# Minibinder variants against a DUF1871 protein

The target is a DUF1871 domain-containing protein from Bacillales. Its site is a helical surface with an adjoining loop, where hydrophobic side chains lie among charged and polar ones.

Target sequence, possibly one domain of the full protein: MNTTNQIVTRVINDWDPIGLLAGGAPENEYDIEINEIVEKCIMCENETDLARQIYKVFYEKMGIKLNQLTCLKHAFNIIEQTDE

Starting minibinder, 93 residues: DFELLSEEDVEDIEFLLAIISEEDFDEFEEVVLAEYGGNENVQEMLRFVRSLFKRKIAKKKAKGKKLPSPLSSKDAKALIKALSKFAAKVANQ

Predicted structure:
């Protein structure tokens, strides 16, 4: 049984959206973004809402405009694992 | 404005409309009409969402931006599924 934080951490770190982990950053590099996504995820009603929060958090925190379709696909992945 | 959808719902819809091609949008409409076509609120929602889509396309053309191409079958199904949840929400009102 995984917590929402564990699921989001795994999805975000496996994705490594701007390559920081591949570039040698520690595994906790995205934790600020992850924690905010998890906090906002409590209020999410669907995968699209979660995708939009992922996009916004990375834009607001890092100034990076992520690919919106990629955000949606990862949001589906997170919700699927949470429902397990 | 469409009263059966919250401001957050409209923001989610516009997020998806930034990705969807005209071809995949037409498919979305066909899917929703096949399932909910007798529901007047769903028909009104489709007109509203189409107006948002047309406005977004017009803005992209005015700025000389490239319009989205059709997605792979798998990605198109995911996008249509996400949009269709708003039709389901409206149908349950």
């Amino acid at each position: 049984m995984n917590t929402t934080n564990q699921i989001v951490t795994r999805v975000i770190n496996d994705w490594d959206p701007i390559g920081l982990l591949a570039g040698g950053a520690p595994e906790n590099e995205y934790d600020i973004e992850i924690n905010e996504i998890v906090e906002k995820c409590i209020m999410c009603e669907n995968e699209t809402d979660l995708a939009r929060q992922i996009y916004k958090v990375f834009y607001e925190k890092m100034g990076i405009k992520l690919n919106q379709l990629t955000c949606l696909k990862h949001a589906f992945n997170i919700i699927e694992q949470t429902d397990e | 404005d469409f009263e059966l959808l919250s401001e957050e719902d409209v923001e989610d819809i516009e997020f998806l409309l930034a990705i969807i091609s005209e071809e995949d949008f037409d498919e979305f409409e066909e899917v929703v009409l096949a399932e909910y076509g007798g529901n007047e609120n769903v028909q009104e929602m489709l007109r509203f969402v189409r107006s948002l889509f047309k406005r977004k396309i017009a803005k992209k053309k005015a700025k000389g931006k490239k319009l989205p191409s059709p997605l792979s079958s798998k990605d198109a199904k995911a996008l249509i599924k996400a949009l269709s949840k708003f039709a389901a929400k409206v149908a349950n009102q």

All structures and effects on binding here are computed, not measured. Each candidate is made from the incumbent, the best design so far, and compared with it. Changes always refer to binder residues.

At the start, binder helix 1 lies across a target patch that includes T48, R52 and Q68. Binder helix 4 meets target L69, K73 and F76 and reaches the acidic E45 and E47.

## Helix 1 and the surface around target R52

Candidate 1 combines F15→T in helix 1 with L79→G in helix 4 and ranks far worse. Binder F15 rests against target A51, R52, Y55 and Q68, while binder L79 only grazes target L72. The variant has no reliable pose, but lost aromatic packing and a helix loosened by glycine are both plausible causes.

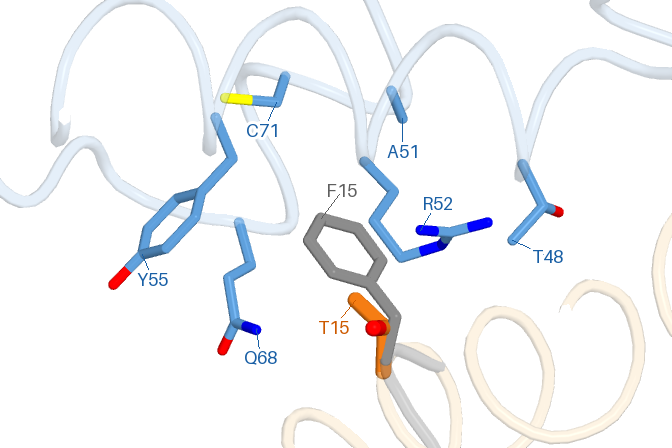
F15→T laid onto the incumbent's pose, with the old side chain gray, the new one orange and target residues, including R52, Y55 and Q68, blue. Only one of the repeated predictions is pictured each time, with dashes for its possible hydrogen bonds; a bond that most other predictions lack is treated as absent in the text.

With D12→S and I19→V, both in helix 1, candidate 2 is predicted to bind more weakly. Binder D12 forms a salt bridge with target R52, and binder I19 sits against target Q68 and L69. The new contacts are uncertain, though serine lacks the charge and valine has less reach.

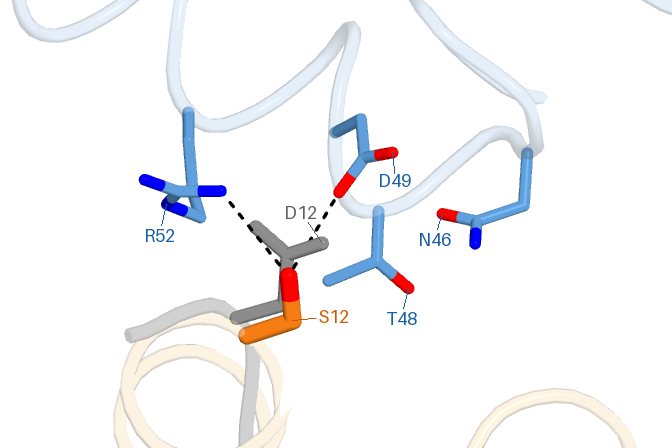
D12→S beside target N46, T48, D49 and R52.

Candidate 3 carries only E8→Y, in helix 1, and comes out far behind in the prediction. The glutamate merely brushes target R52, and the variant cannot be placed with confidence, so the contacts do not explain the loss.

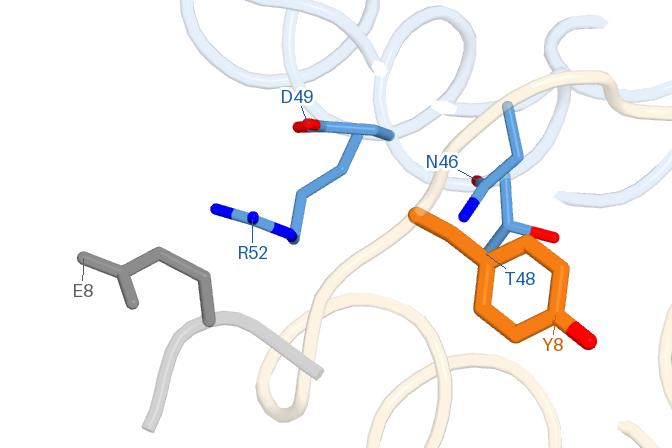
E8→Y overlaid on the incumbent's pose, near target D49 and R52.

E11→W in helix 1 and F86→Y in helix 4 leave candidate 4 ranking far worse. Binder E11 lies along target R52 and pairs with its charge, whereas binder F86 hardly reaches target N46. No dependable pose emerges. The missing salt bridge is a likely cost, but neither change is tested alone.

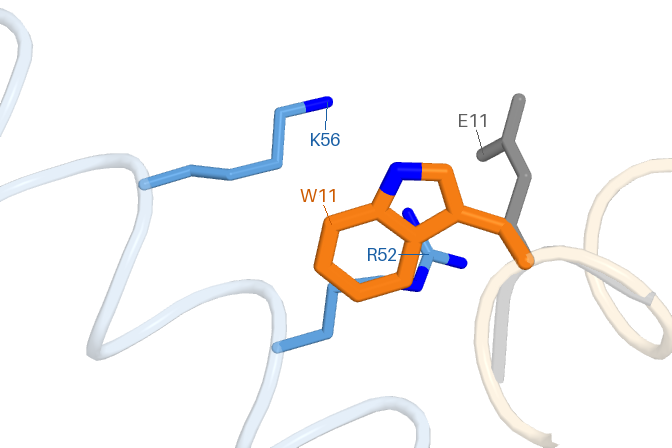
E11→W on the incumbent's pose, with target R52 and K56.

Candidate 5, with F15→S and the helix 4 change K85→N, is predicted to bind far more weakly. It gives up both the packed ring and the lysine's salt bridge to target E47. Its placement is unresolved, but serine probably cannot cover the surface that phenylalanine does.

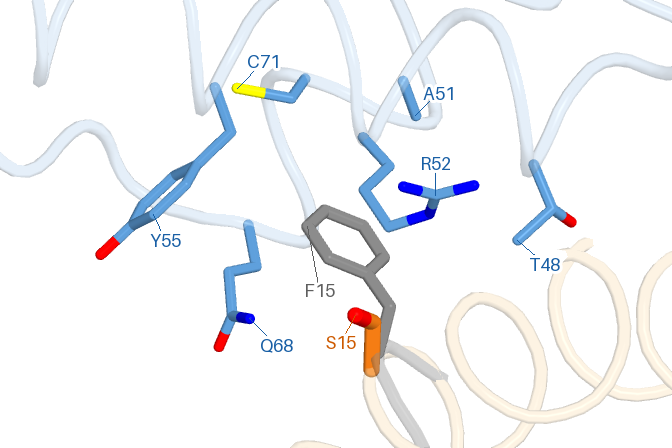
F15→S superimposed on the incumbent's pose, among target A51, R52, Y55 and Q68.

## Both helices and the target face from Q68 to F76

Candidate 6 brings together L16→P in helix 1 and D75→S in helix 4, and ranks far worse. Binder L16 nestles against target T48 and L72, and binder D75 touches target L69 and forms a salt bridge with K73. No clear pose results. Proline may distort the helix, and serine cannot keep the charge pair.

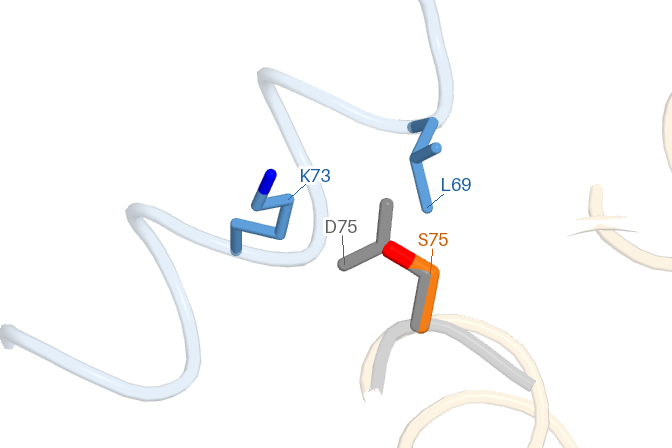
D75→S laid onto the incumbent's pose, by target L69 and K73.

F15→D and I19→Q put candidate 7 far behind in the prediction. The original side chains together cover target A51, R52, Y55, Q68 and L69. Their replacements have no trustworthy placement, but polar groups would presumably be costly to bury there.

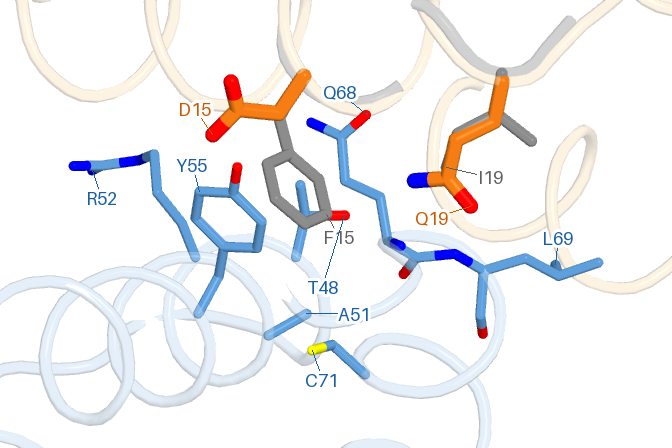
F15→D and I19→Q on the incumbent's pose, facing target R52, Y55, Q68 and L69.

Candidate 8 pairs M45→F in helix 3 with D75→H and ranks far worse. Binder M45 has no steady target contact, so any effect there may act through the fold. Histidine lacks the negative charge that pairs with target K73, although the variant's contacts remain uncertain.

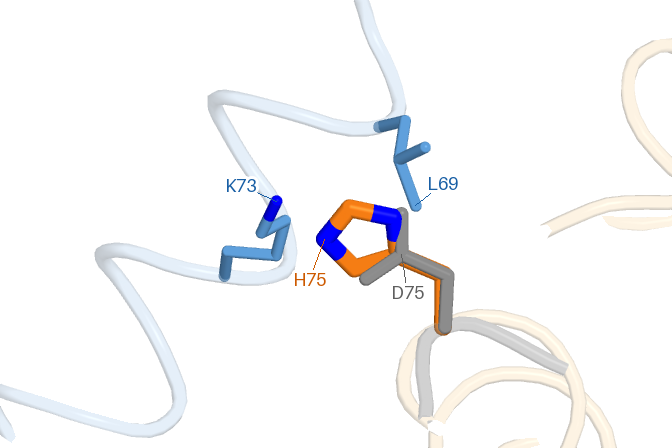
D75→H overlaid on the incumbent's pose, with target L69 and K73.

For candidate 9, with D12→P and the helix 4 change A82→G, predicted binding is far weaker. Binder D12 contacts target T48, D49 and R52, and binder A82 lies against target F76. The pose is unresolved. Both replacements tend to destabilize helices, which may compound the loss of those side chains.

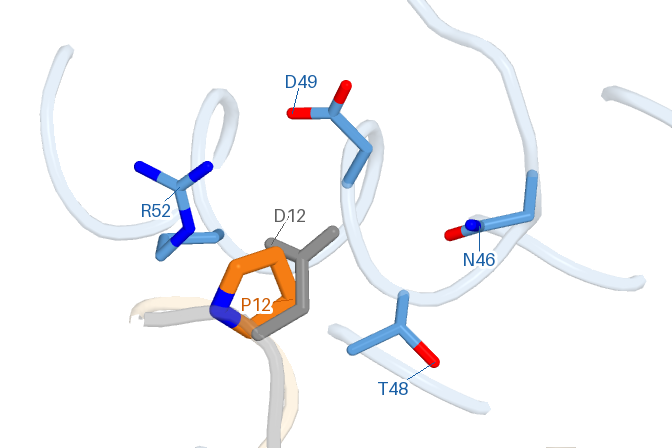
D12→P set on the incumbent's pose, near target T48, D49 and R52.

## The target loop at N46

Candidate 10 makes the single change K85→Y and is predicted to bind far more tightly. The lysine's salt bridge to target E47 gives way to tyrosine packing against target N46, which suggests that a broad ring suits this loop better than a flexible charge. This candidate becomes the incumbent.

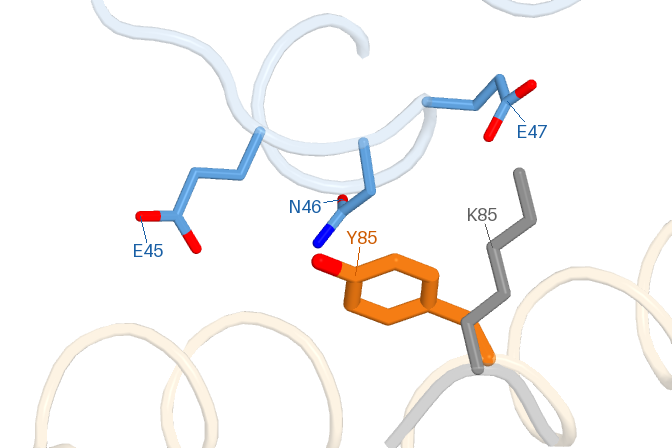
K85→Y beside target E45, N46 and E47.

With D12→N and Y85→R, candidate 11 ranks far worse. Binder N12 still touches target T48 but holds R52 by a hydrogen bond instead of a salt bridge. Binder R85 trades packing on target N46 for a salt bridge to E47, and binder K89 loses its bridge to target E45. Losing the ring probably matters, though the asparagine may contribute.

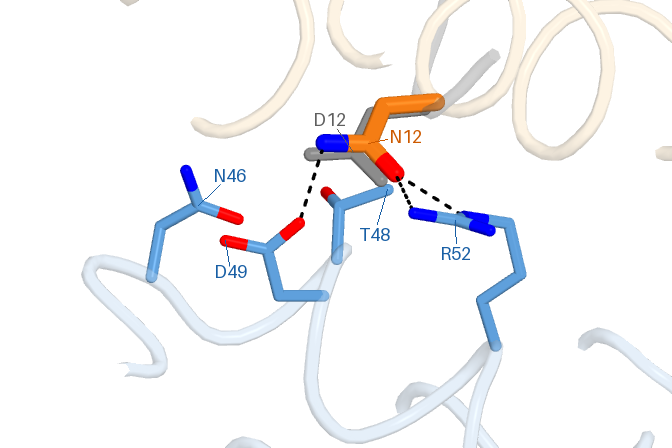
D12→N with target N46, T48, D49 and R52.

## Target Q68 and the L72–F76 patch

A18→D in helix 1 and L79→V bring candidate 12 out ahead in the prediction, and both are carried forward. Where alanine only skims target Q68, aspartate makes a hydrogen bond to it. Binder V79 stays marginal, near target L69 and L72. Elsewhere, binder L71 and D75 lose packing on target L69 and K73 respectively, and binder E8 comes close to the like-charged target D49. The hydrogen bond may outweigh these costs, but its effect is not isolated.

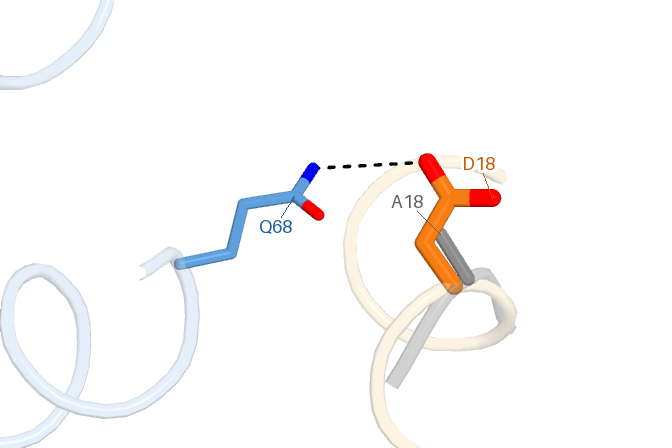
A18→D next to target Q68.

Candidate 13, A82→V alone, ranks far worse. In the incumbent, the alanine fits against both target L72 and F76, while valine keeps only F76. Binder A78 gains contact with target F76, but binder D75, K81 and Y85 lose their packing. The branched side chain seems to shift helix 4 out of place.

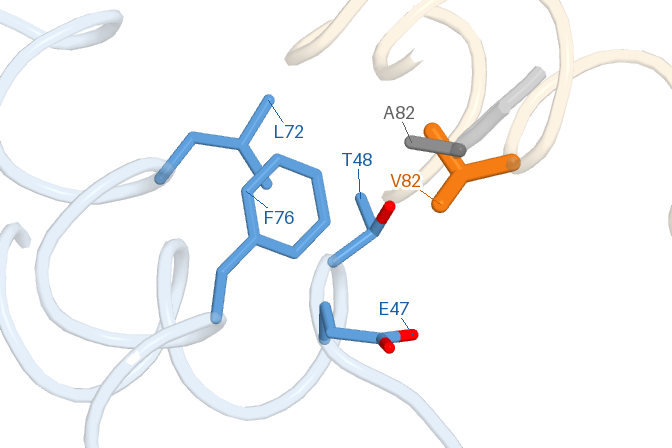
A82→V among target E47, T48, L72 and F76.

Candidate 14 combines E8→S with A78→L in helix 4 and is predicted to bind more tightly, becoming the incumbent. Serine removes the negative charge near target D49 and hydrogen-bonds to target R52. Leucine settles against target L72, K73 and F76, a surface that alanine scarcely reaches. Either change, or both, could account for the gain.

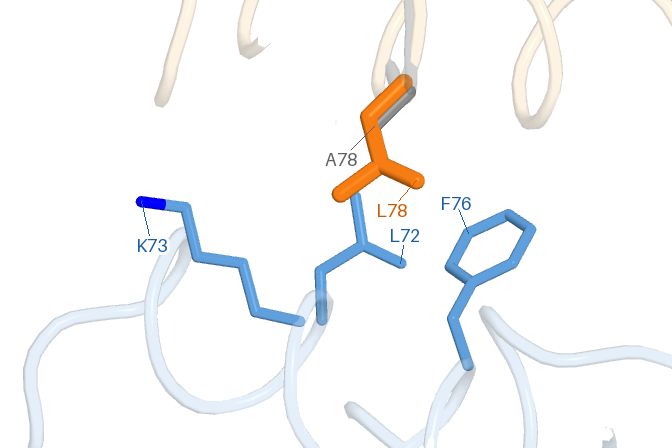
A78→L facing target L72, K73 and F76.

## Packing along helices 1 and 4

F15→L on its own leaves candidate 15 behind in the prediction. Leucine retains target R52 and Q68 but loses A51 and Y55, and binder D18 no longer packs against or hydrogen-bonds to target Q68. Hydrophobicity alone appears insufficient without the ring's size and shape.

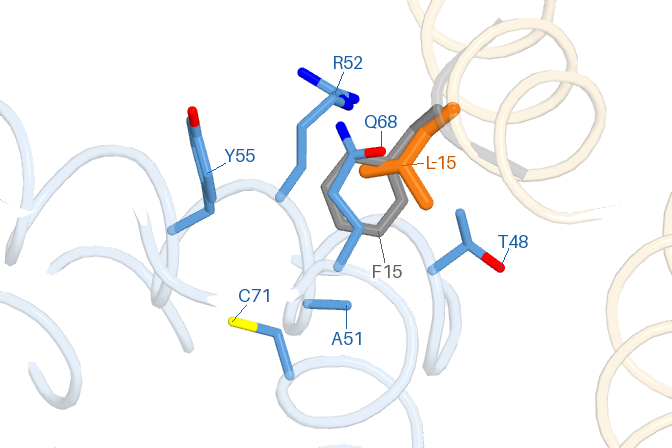
F15→L among target A51, R52, Y55 and Q68.

Candidate 16, carrying K81→L and A82→D in helix 4, is predicted to bind far more weakly. Leucine loses the lysine's contact with target F76. Aspartate gives up the alanine's packing on target L72 and F76 and sits near target E47, where the like charges probably repel.

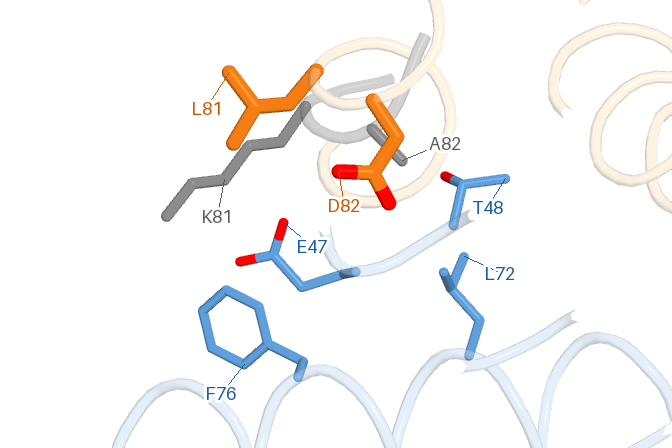
K81→L and A82→D with target E47, T48, L72 and F76.

With E11→D and I19→S, candidate 17 ranks worse. Aspartate keeps the charge but loses the salt bridge and packing with target R52. Serine only brushes target Q68, where isoleucine covers both Q68 and L69. Both replacements look too short for their partners.

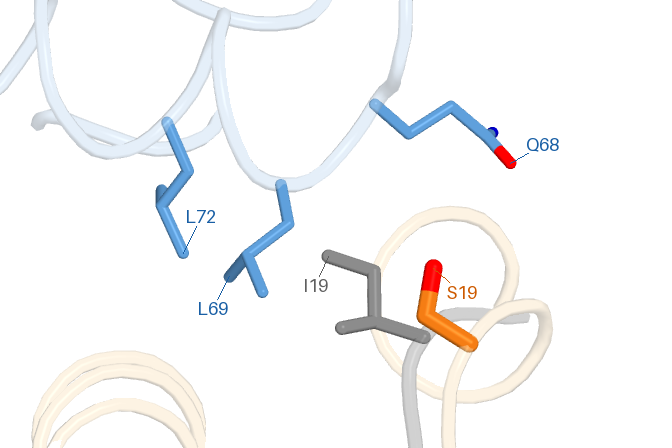
I19→S near target Q68, L69 and L72.

Candidate 18 repeats A82→V, now with binder S8 and L78 present, and comes out far behind in the prediction. Valine again keeps target F76 and loses L72. Binder L16 also leaves target L72, and binder L78 leaves both L72 and K73, supporting the inference that position 82 has little spare room.

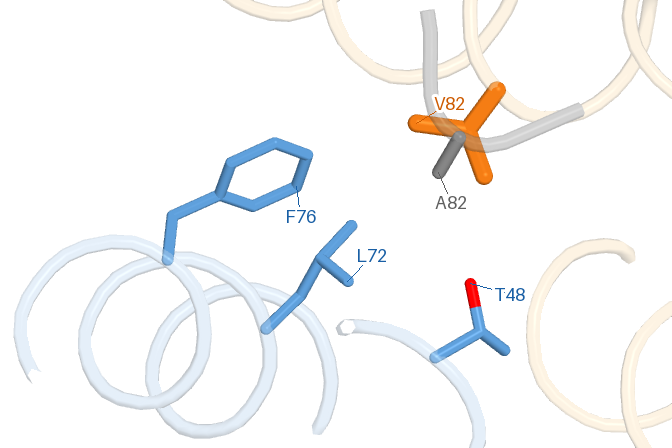
A82→V beside target T48, L72 and F76.

## The whole interface

The best design is candidate 14, which carries E8→S, A18→D, A78→L, L79→V and K85→Y. It ranks far better than the start, and its interface is predicted with confidence.

Final sequence: DFELLSESDVEDIEFLLDIISEEDFDEFEEVVLAEYGGNENVQEMLRFVRSLFKRKIAKKKAKGKKLPSPLSSKDAKLVIKALSYFAAKVANQ

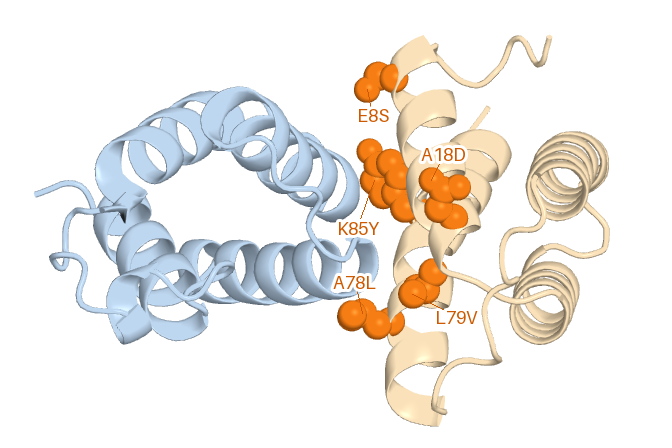
The final complex, with the target pale blue, the binder pale orange and side chains that differ from the start as orange spheres.

On binder helix 1, the predictions favor an aromatic F15 against target A51, R52, Y55 and Q68, backed by hydrophobic L16 and I19. Around this core, binder E11 and D12 supply negative charges for target R52, while binder S8 and D18 offer hydrogen bonds to target R52 and Q68.

On binder helix 4, they favor leucine at 78 and a small alanine at 82 against target L72 and F76, with tyrosine at 85 against target N46. Binder D75 pairs with target K73, and binder K81 adds packing on target F76. Single changes support the choices at 15, 82 and 85, while the other preferences rest on paired changes.

The predictions argue against smaller or polar side chains at binder positions 15 and 19, tyrosine at 8, and added bulk or negative charge at 82. They also disfavor candidates that lose the salt bridges to target R52 or K73, or that put proline or glycine within the contacting helices.